Student: The target is a protein from Photorhabdus luminescens. How does a binder grip a site made mostly of loops, where greasy side chains sit among polar groups and exposed backbone?

Target: MERKLSNTRNKPAINIIAGVTNIKSIYNKVPCKVVVEHGYVARKRFSVDKMSEWHGDLWAPWIGDKYEPNKAIHIYTERGFKSEFEFNIWIFQDYWNPPNENAVKYSINREFTYDNALEIPGNNRGGGNKILTLNFNDNNIDLEMI

Starting minibinder, 78 residues: MEEMSEEELFEEGLKIFEELEIEVTENGSITEEDFNEVLEELKRRYGERFARVDPSIIRDILLMVAMKYANLLEEENQ

Modelled complex:
């Protein structure tokens, strides 16, 4: 006769809330000044000169759908490097994906988008202190996170 | 009666993290149990002023507090 240990209690899995991402530095390698706006908590607005850097604390807002565009970090140029080019970067930490890792994502678009955002290349997951670099190559914006 | 401001919530949240010695990782992650403990303490101390704050704001600010606390602990151990 086999007894099942149906009531043997394993130690409960600990549910972890991934940390928020804190951008400690922004390296602007775009050949123009950019403006950075954080429109949610402790509202911040500052500029990073071309080929220069900023150091501080910029918290990536958690966003989980298209209805919270005002929370996103918005990085844009005062004047487009190319006159037909509107340079708008939207950055947020994905509330849902990947589960328990919560990637920092971006989109380059006139308007904020959640569904078409891409993970920032590099060490973008799990929260914590990160460094953001904005690269500009042949009319393309390339981001990386460390 | 005014709800807690974002600044007040951050400052008081940080005090609670310190007083309760909440466990955080170096990346600011926190257990759901400990997060709820902080919520209960805020509710106990501030009652209606806390209850009126938008829950999404509370969550975002307290996770920022967790990261700030993790940074402070790292500095102390340097």
């Amino acid at each position: 006769m086999e007894r099942k240990l149906s009531n043997t209690r394993n130690k409960p899995a600990i549910n972890i809330i991934a940390g928020v991402t804190n951008i400690k530095s922004i390296y602007n390698k775009v050949p123009c000044k950019v403006v950075v706006e954080h429109g949610y908590v402790a509202r911040k607005r500052f500029s990073v000169d071309k080929m220069s850097e900023w150091h501080g604390d910029l918290w990536a807002p958690w966003i989980g759908d298209k209805y919270e565009p005002n929370k996103a970090i918005h990085i844009y140029t005062e004047r487009g490097f190319k006159s037909e080019f509107e340079f708008n970067i939207w950055i947020f930490q994905d509330y849902w994906n990947p589960p328990n890792e919560n990637a920092v994502k971006y989109s380059i678009n006139r308007e904020f988008t959640y569904d078409n955002a891409l993970e920032i290349p590099g060490n973008n997951r799990g929260g914590g202190n990160k460094i953001l670099t904005l690269n500009f190559n042949d009319n393309n914006i390339d981001l990386e996170m460390i | 009666m005014e709800e807690m401001s974002e600044e007040e919530l951050f400052e008081e949240g940080l005090k609670i993290f310190e007083e309760l010695e909440i466990e955080v990782t170096e990346n600011g992650s926190i257990t759901e149990e400990d997060f709820n403990e902080v919520l209960e303490e805020l509710k106990r101390r501030y009652g209606e002023r806390f209850a009126r704050v938008d829950p999404s704001i509370i969550r975002d600010i307290l996770l920022m507090v967790a990261m700030k606390y993790a940074n402070l602990l790292e500095e102390e151990n340097q």

Tutor: It has to cover the greasy patches while giving any polar group it buries a partner. All the structures and outcomes here come from computation, with no experiment behind them. Each mutant is compared with the reference, the best design so far.

Student: The first change is R59Y, in the binder's helix 4. The starting design has no reliable pose, so the arginine has no known contacts. What happens?

Tutor: The mutant ranks better and becomes the reference. Y59 only grazes the target's I17 and Y95. An aromatic ring may suit those neighbors better than a charge, though such light contact explains little.

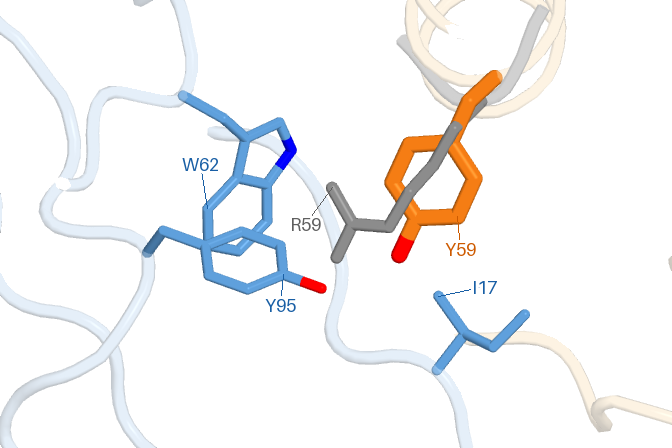
R59Y near target I17, W62 and Y95, with the old side chain gray, the new one orange and target residues blue. Here and below, any dashes link polar atoms that lie close in one sampled model; the text goes by what most predictions agree on, which may be fewer bonds.

Student: In helix 1, E6 lies against target V41 and hydrogen-bonds to the backbone of A42. What about E6D?

Tutor: Predicted affinity is about the same, so the reference stays. The shorter aspartate makes no lasting contact. Binder I57 also leaves V41, while binder D60 gains contact with target Y40. Either that compensates or the glutamate's contacts are worth little.

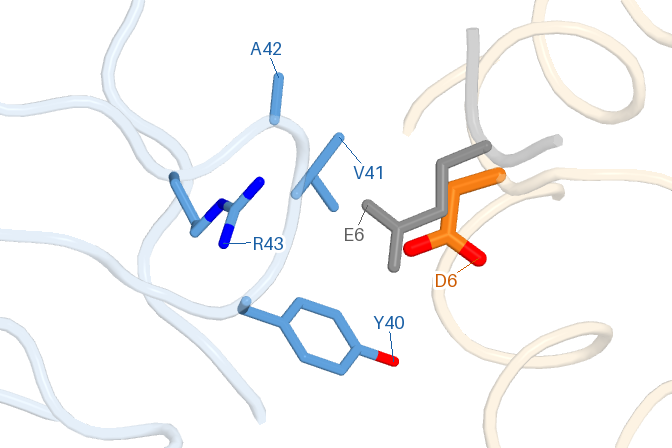
E6D beside target Y40, V41, A42 and R43.

Student: Binder G28, in a loop, just brushes target G19. How does G28T fare?

Tutor: It ranks far worse, and no dependable pose emerges. Glycine fits tight spaces and allows unusual backbone angles, and a branched threonine probably interferes with one or the other.

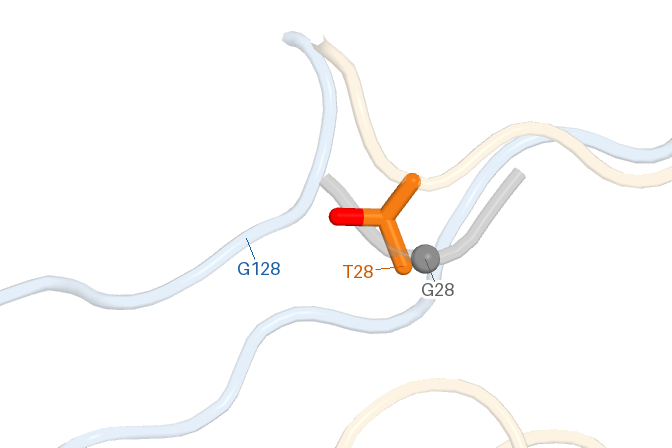
G28T laid onto the reference pose, near target G128.

Student: D60, in helix 4, forms a salt bridge with target K71. And D60G?

Tutor: The predicted effect is negative, and the binder's placement becomes uncertain. Glycine cannot pair with the lysine and tends to loosen a helix, so both may contribute.

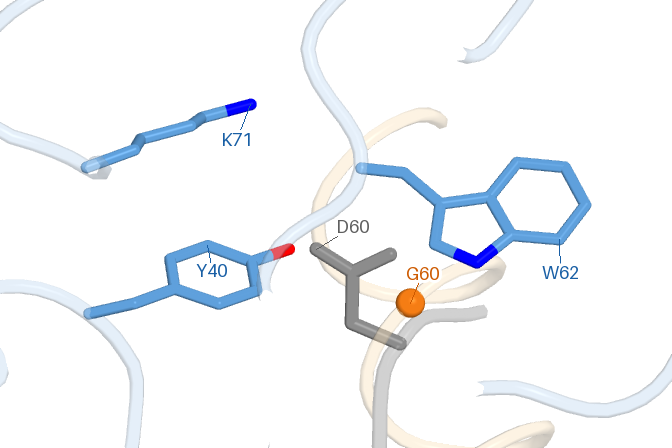
D60G with target Y40, W62 and K71.

Student: Also in helix 4, M64 rests on target V41 and W59, and M67 on W59 and G128. What do M64V and M67N do together?

Tutor: They are predicted to destabilize the complex greatly, leaving no trustworthy pose. Valine may be too short to fill the space methionine occupies, but this pair cannot tell us which change is responsible.

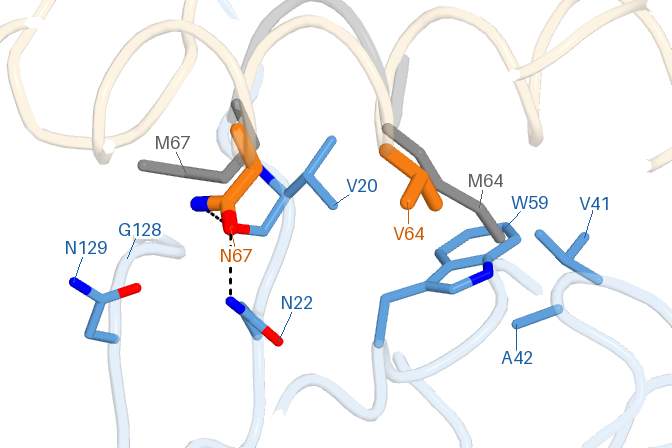
M64V and M67N among target V20, N22, V41, A42, W59, G128 and N129.

Student: The binder's loop residue S29 hydrogen-bonds to the backbone of target G19. What does S29F give?

Tutor: A much poorer predicted binder, with no settled pose. Phenylalanine has no side-chain group to make that bond, and its ring is probably too bulky so close to the target's backbone.

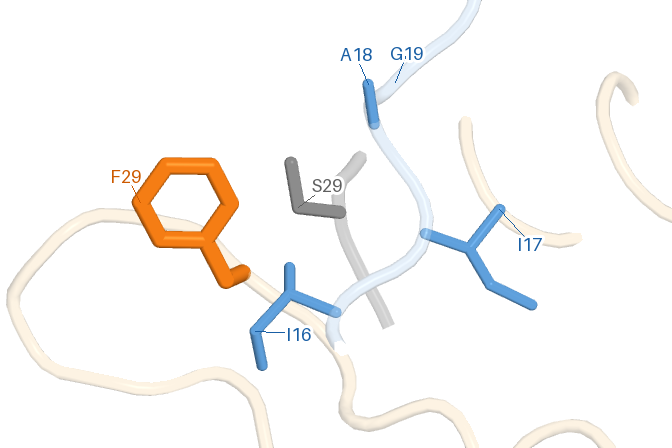
S29F superimposed on the reference pose, with target I16, I17, A18 and G19.

Student: Back to M67, lying on target W59 and G128. What about M67K alone?

Tutor: Predicted affinity is far lower, and the model cannot place the binder with confidence. Lysine is about as long as methionine, so I suspect the cost of confining a positive charge there without a partner.

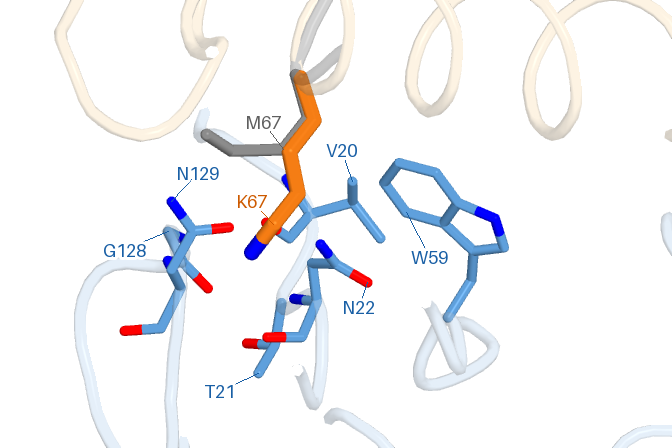
M67K laid onto the reference pose, among target V20, T21, N22, W59, G128 and N129.

Student: And M64E, replacing the methionine that covers target V41 and W59?

Tutor: That also ranks far worse and lacks a reliable pose. A carboxylate would give up water to sit on a greasy patch. Together with the valine mutant, this suggests the position needs both reach and nonpolar character.

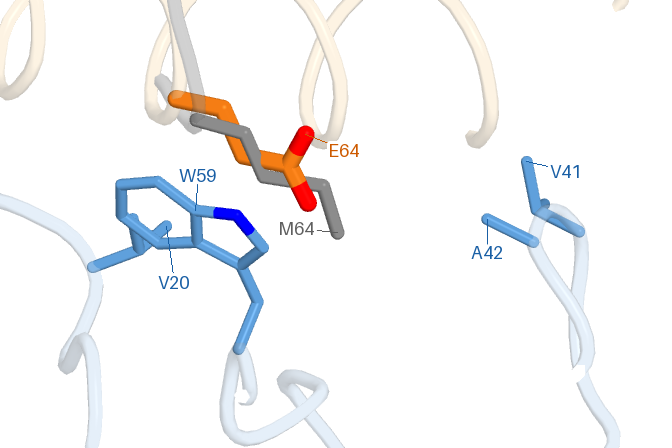
M64E facing target V20, V41, A42 and W59.

Student: In helix 4, L63 nestles against target I17 and W62, while K68 only skims W59. How do L63F and K68R do together?

Tutor: The predicted effect is negative, with no clear pose. K68R keeps the charge at a marginal contact, so crowding by phenylalanine seems the likelier cause, although neither change is isolated.

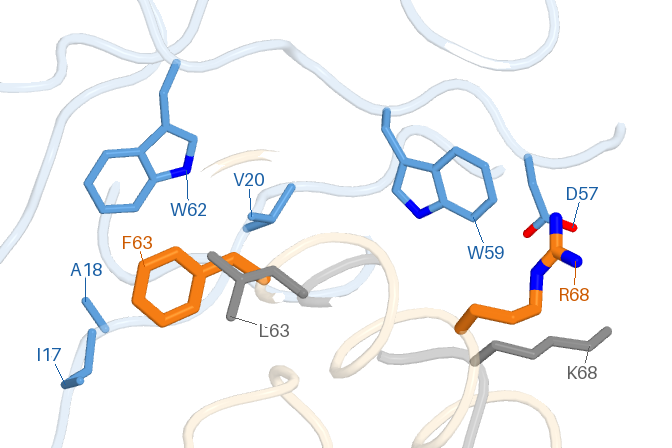
L63F and K68R with target I17, A18, V20, D57, W59 and W62.

Student: Suppose L63F, at that same I17 and W62 contact, comes with D60K, replacing the partner of target K71.

Tutor: This mutant is a far poorer predicted binder, again without a dependable pose. Lysine at 60 would repel K71 where aspartate attracts it. That could explain a larger drop than in the previous pair, but the phenylalanine may share the blame.

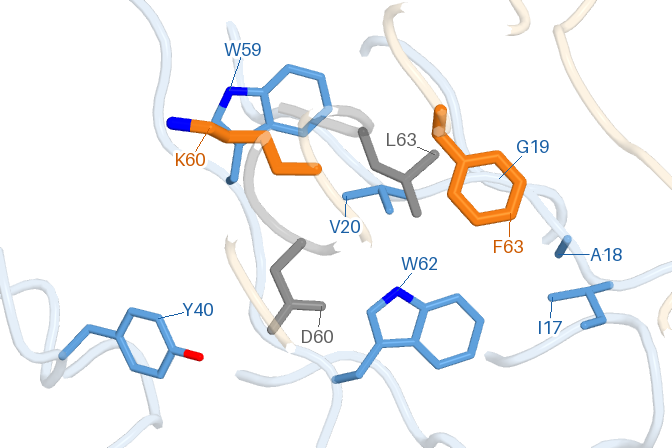
D60K and L63F with target I17, A18, G19, V20, Y40, W59 and W62.

Student: Binder S29 bonds to the target's G19 backbone, and binder N71, in helix 4, hydrogen-bonds to target N129. What about S29E with N71K?

Tutor: The pair is predicted to destabilize the complex severely, and the pose is unresolved. Both new side chains are longer and may overshoot their partners, though their effects cannot be separated.

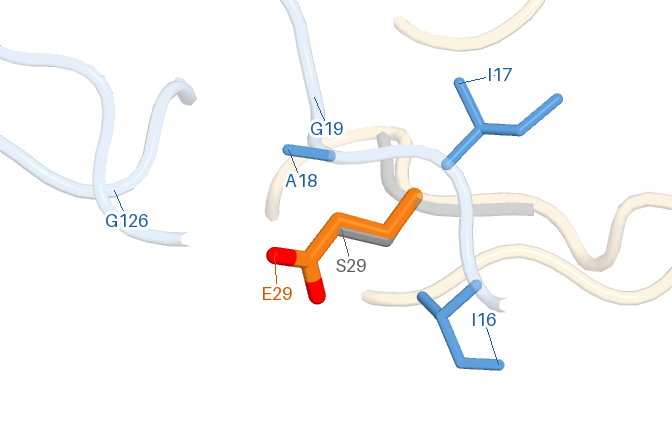
S29E laid onto the reference pose, near target I16, I17, A18, G19 and G126.

Student: Next, E6F with E32A. Binder E6 touches target V41 and A42. E32, in helix 2, packs against target N15 and I17 and hydrogen-bonds to N15, including backbone to backbone.

Tutor: The predicted effect is strongly negative, and no convincing pose remains. Alanine could keep the backbone bond but would lose most side-chain contact. Since E6D sheds its contacts harmlessly, E32A is a reasonable suspect, yet a bulky ring at 6 could cause trouble of its own.

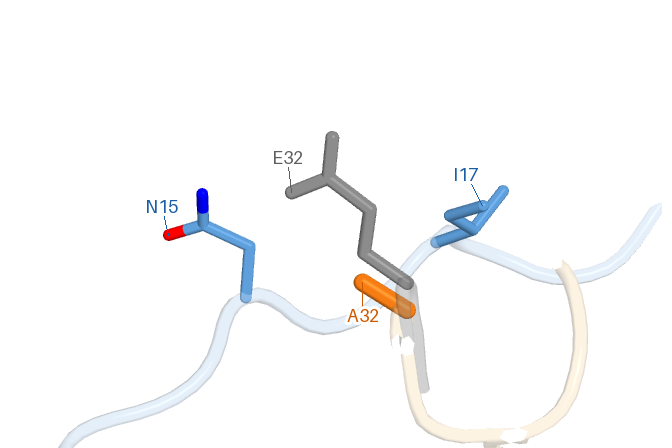
E32A superimposed on the reference pose, beside target N15 and I17.

Student: What about S29D with M67N? The serine bonds to target G19's backbone, and the methionine covers W59 and G128.

Tutor: This mutant ranks far better and becomes the reference, carrying both changes alongside Y59. D29 retains the G19 bond and adds packing against target I16. N67 hydrogen-bonds to target N22, W59 and N129, and packs against the first two. Elsewhere, binder F10 meets target W59, and binder Y59 settles onto I17.

Student: But both positions have been changed before, in mutants that rank far worse.

Tutor: Yes, and the details seem to matter. Aspartate is more compact than glutamate or phenylalanine, and asparagine offers a neutral donor and acceptor where lysine brings a charge. The earlier M67N comes with M64V, which points toward the valine as the problem there. Still, neither S29D nor M67N is seen alone, so they share the credit.

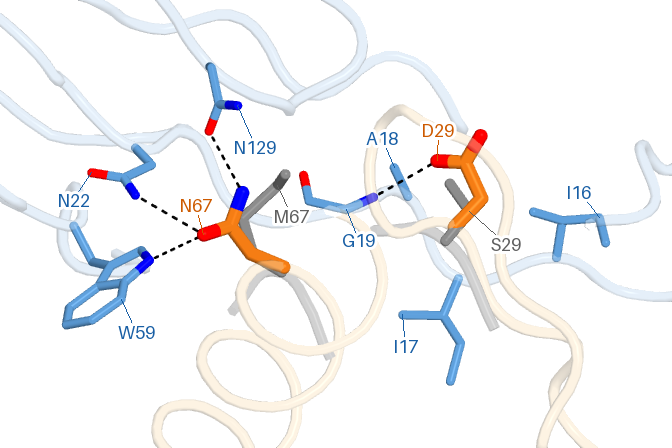
S29D and M67N with target I16, I17, A18, G19, N22, W59 and N129.

Student: The binder's loop residue E26 has no persistent contact with the target. What does E26R do?

Tutor: Predicted affinity is higher, and this becomes the reference. R26 lies against target L5, pairs backbone to backbone with S6 and hydrogen-bonds to N7, while binder T31 loses contact with target I14. Arginine's long stem and hydrogen-bonding tip plausibly help the loop engage the target's N-terminal stretch.

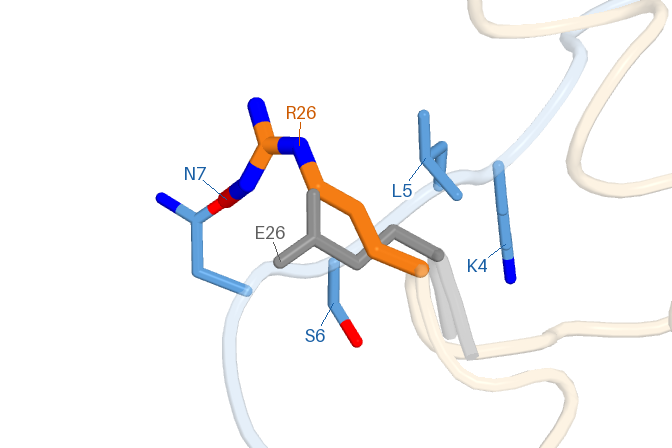
E26R alongside target K4, L5, S6 and N7.

Student: By now binder Y59 packs against target I17, W62 and Y95. How does Y59M compare?

Tutor: It is a poorer predicted binder. Methionine holds no steady contact, and target Y40 loses both its hydrogen bond from binder S56 and its packing with I57. As tyrosine also outranks arginine here, a broad, rigid ring seems to fit better than a flexible chain.

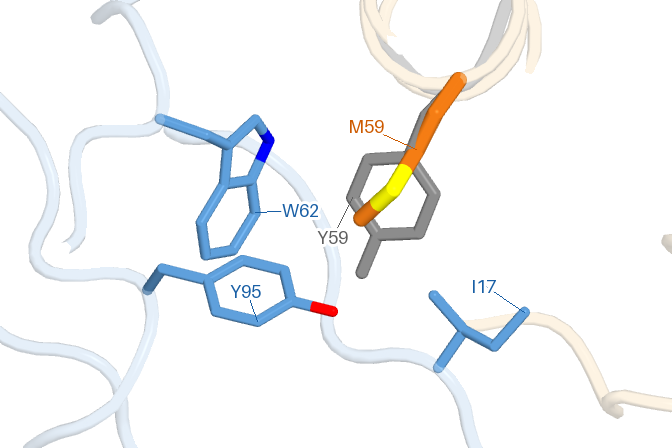
Y59M facing target I17, W62 and Y95.

Student: What about G28N, at the loop glycine that lightly touches target G19?

Tutor: It ranks far worse, with no reliable pose. Asparagine adopts glycine-like backbone angles more readily than threonine does, so the similar result hints that there is simply no room for a side chain.

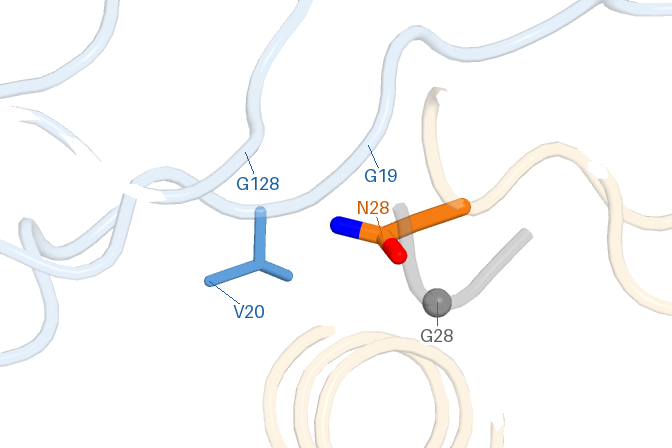
G28N near target G19, V20 and G128.

Student: In the same loop, T25 makes glancing contact with target L5, S6 and T8. And T25D?

Tutor: The predicted effect is negative. D25 finds no stable contact, binder R26 loses its backbone bond to S6, and binder N27 and I57 come away from target G128 and Y40, respectively. The threonine may help shape the loop for its neighbors.

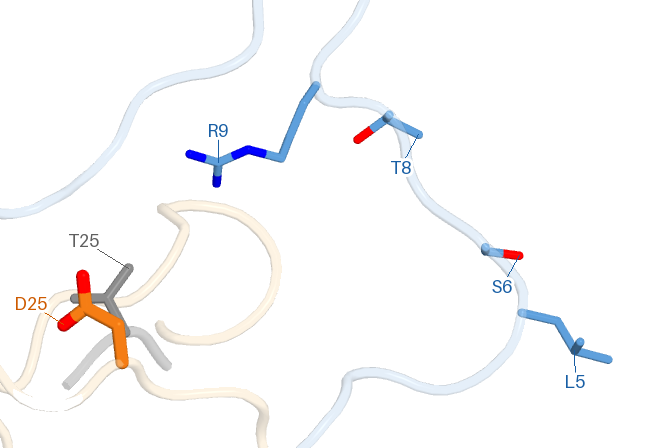
T25D beside target L5, S6, T8 and R9.

Student: Which design is best overall?

Tutor: The one carrying E26R, S29D, M67N and R59Y. It ranks far better than the start and has a confidently predicted interface, in which D29 also forms a salt bridge with target R9.

Final design: MEEMSEEELFEEGLKIFEELEIEVTRNGDITEEDFNEVLEELKRRYGERFARVDPSIIYDILLMVANKYANLLEEENQ

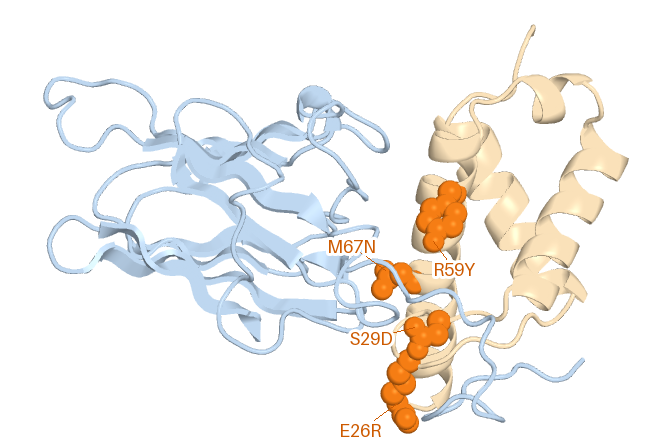
The whole final complex, with the target pale blue, the binder pale orange and side chains that differ from the start as orange spheres.

Student: So what does this target want from a binder?

Tutor: The predictions favor a nonpolar face on helix 4, with an aromatic ring at 59 against target I17, W62 and Y95, leucine at 63 against I17, V20 and W62, and a long, uncharged side chain at 64 over V41, A42 and W59. Beside these, they favor asparagines at 67 and 71 to bond with the target's N22, W59 and N129 region, and keeping aspartate at 60.

They also favor a binder loop that follows the target's backbone, with threonine at 25, arginine at 26, glycine at 28 and a compact polar residue at 29, where aspartate does best in company with N67. Binder N27, I30 and E32 add backbone bonds to target G128, I17 and N15.

The changes they disfavor are a side chain at 28, a long or bulky one at 29, glutamate at 64, lysine at 67, aspartate at 25 and loss of the acid at 60. Phenylalanine at 63 and alanine at 32 look risky too, though that evidence comes only from paired changes.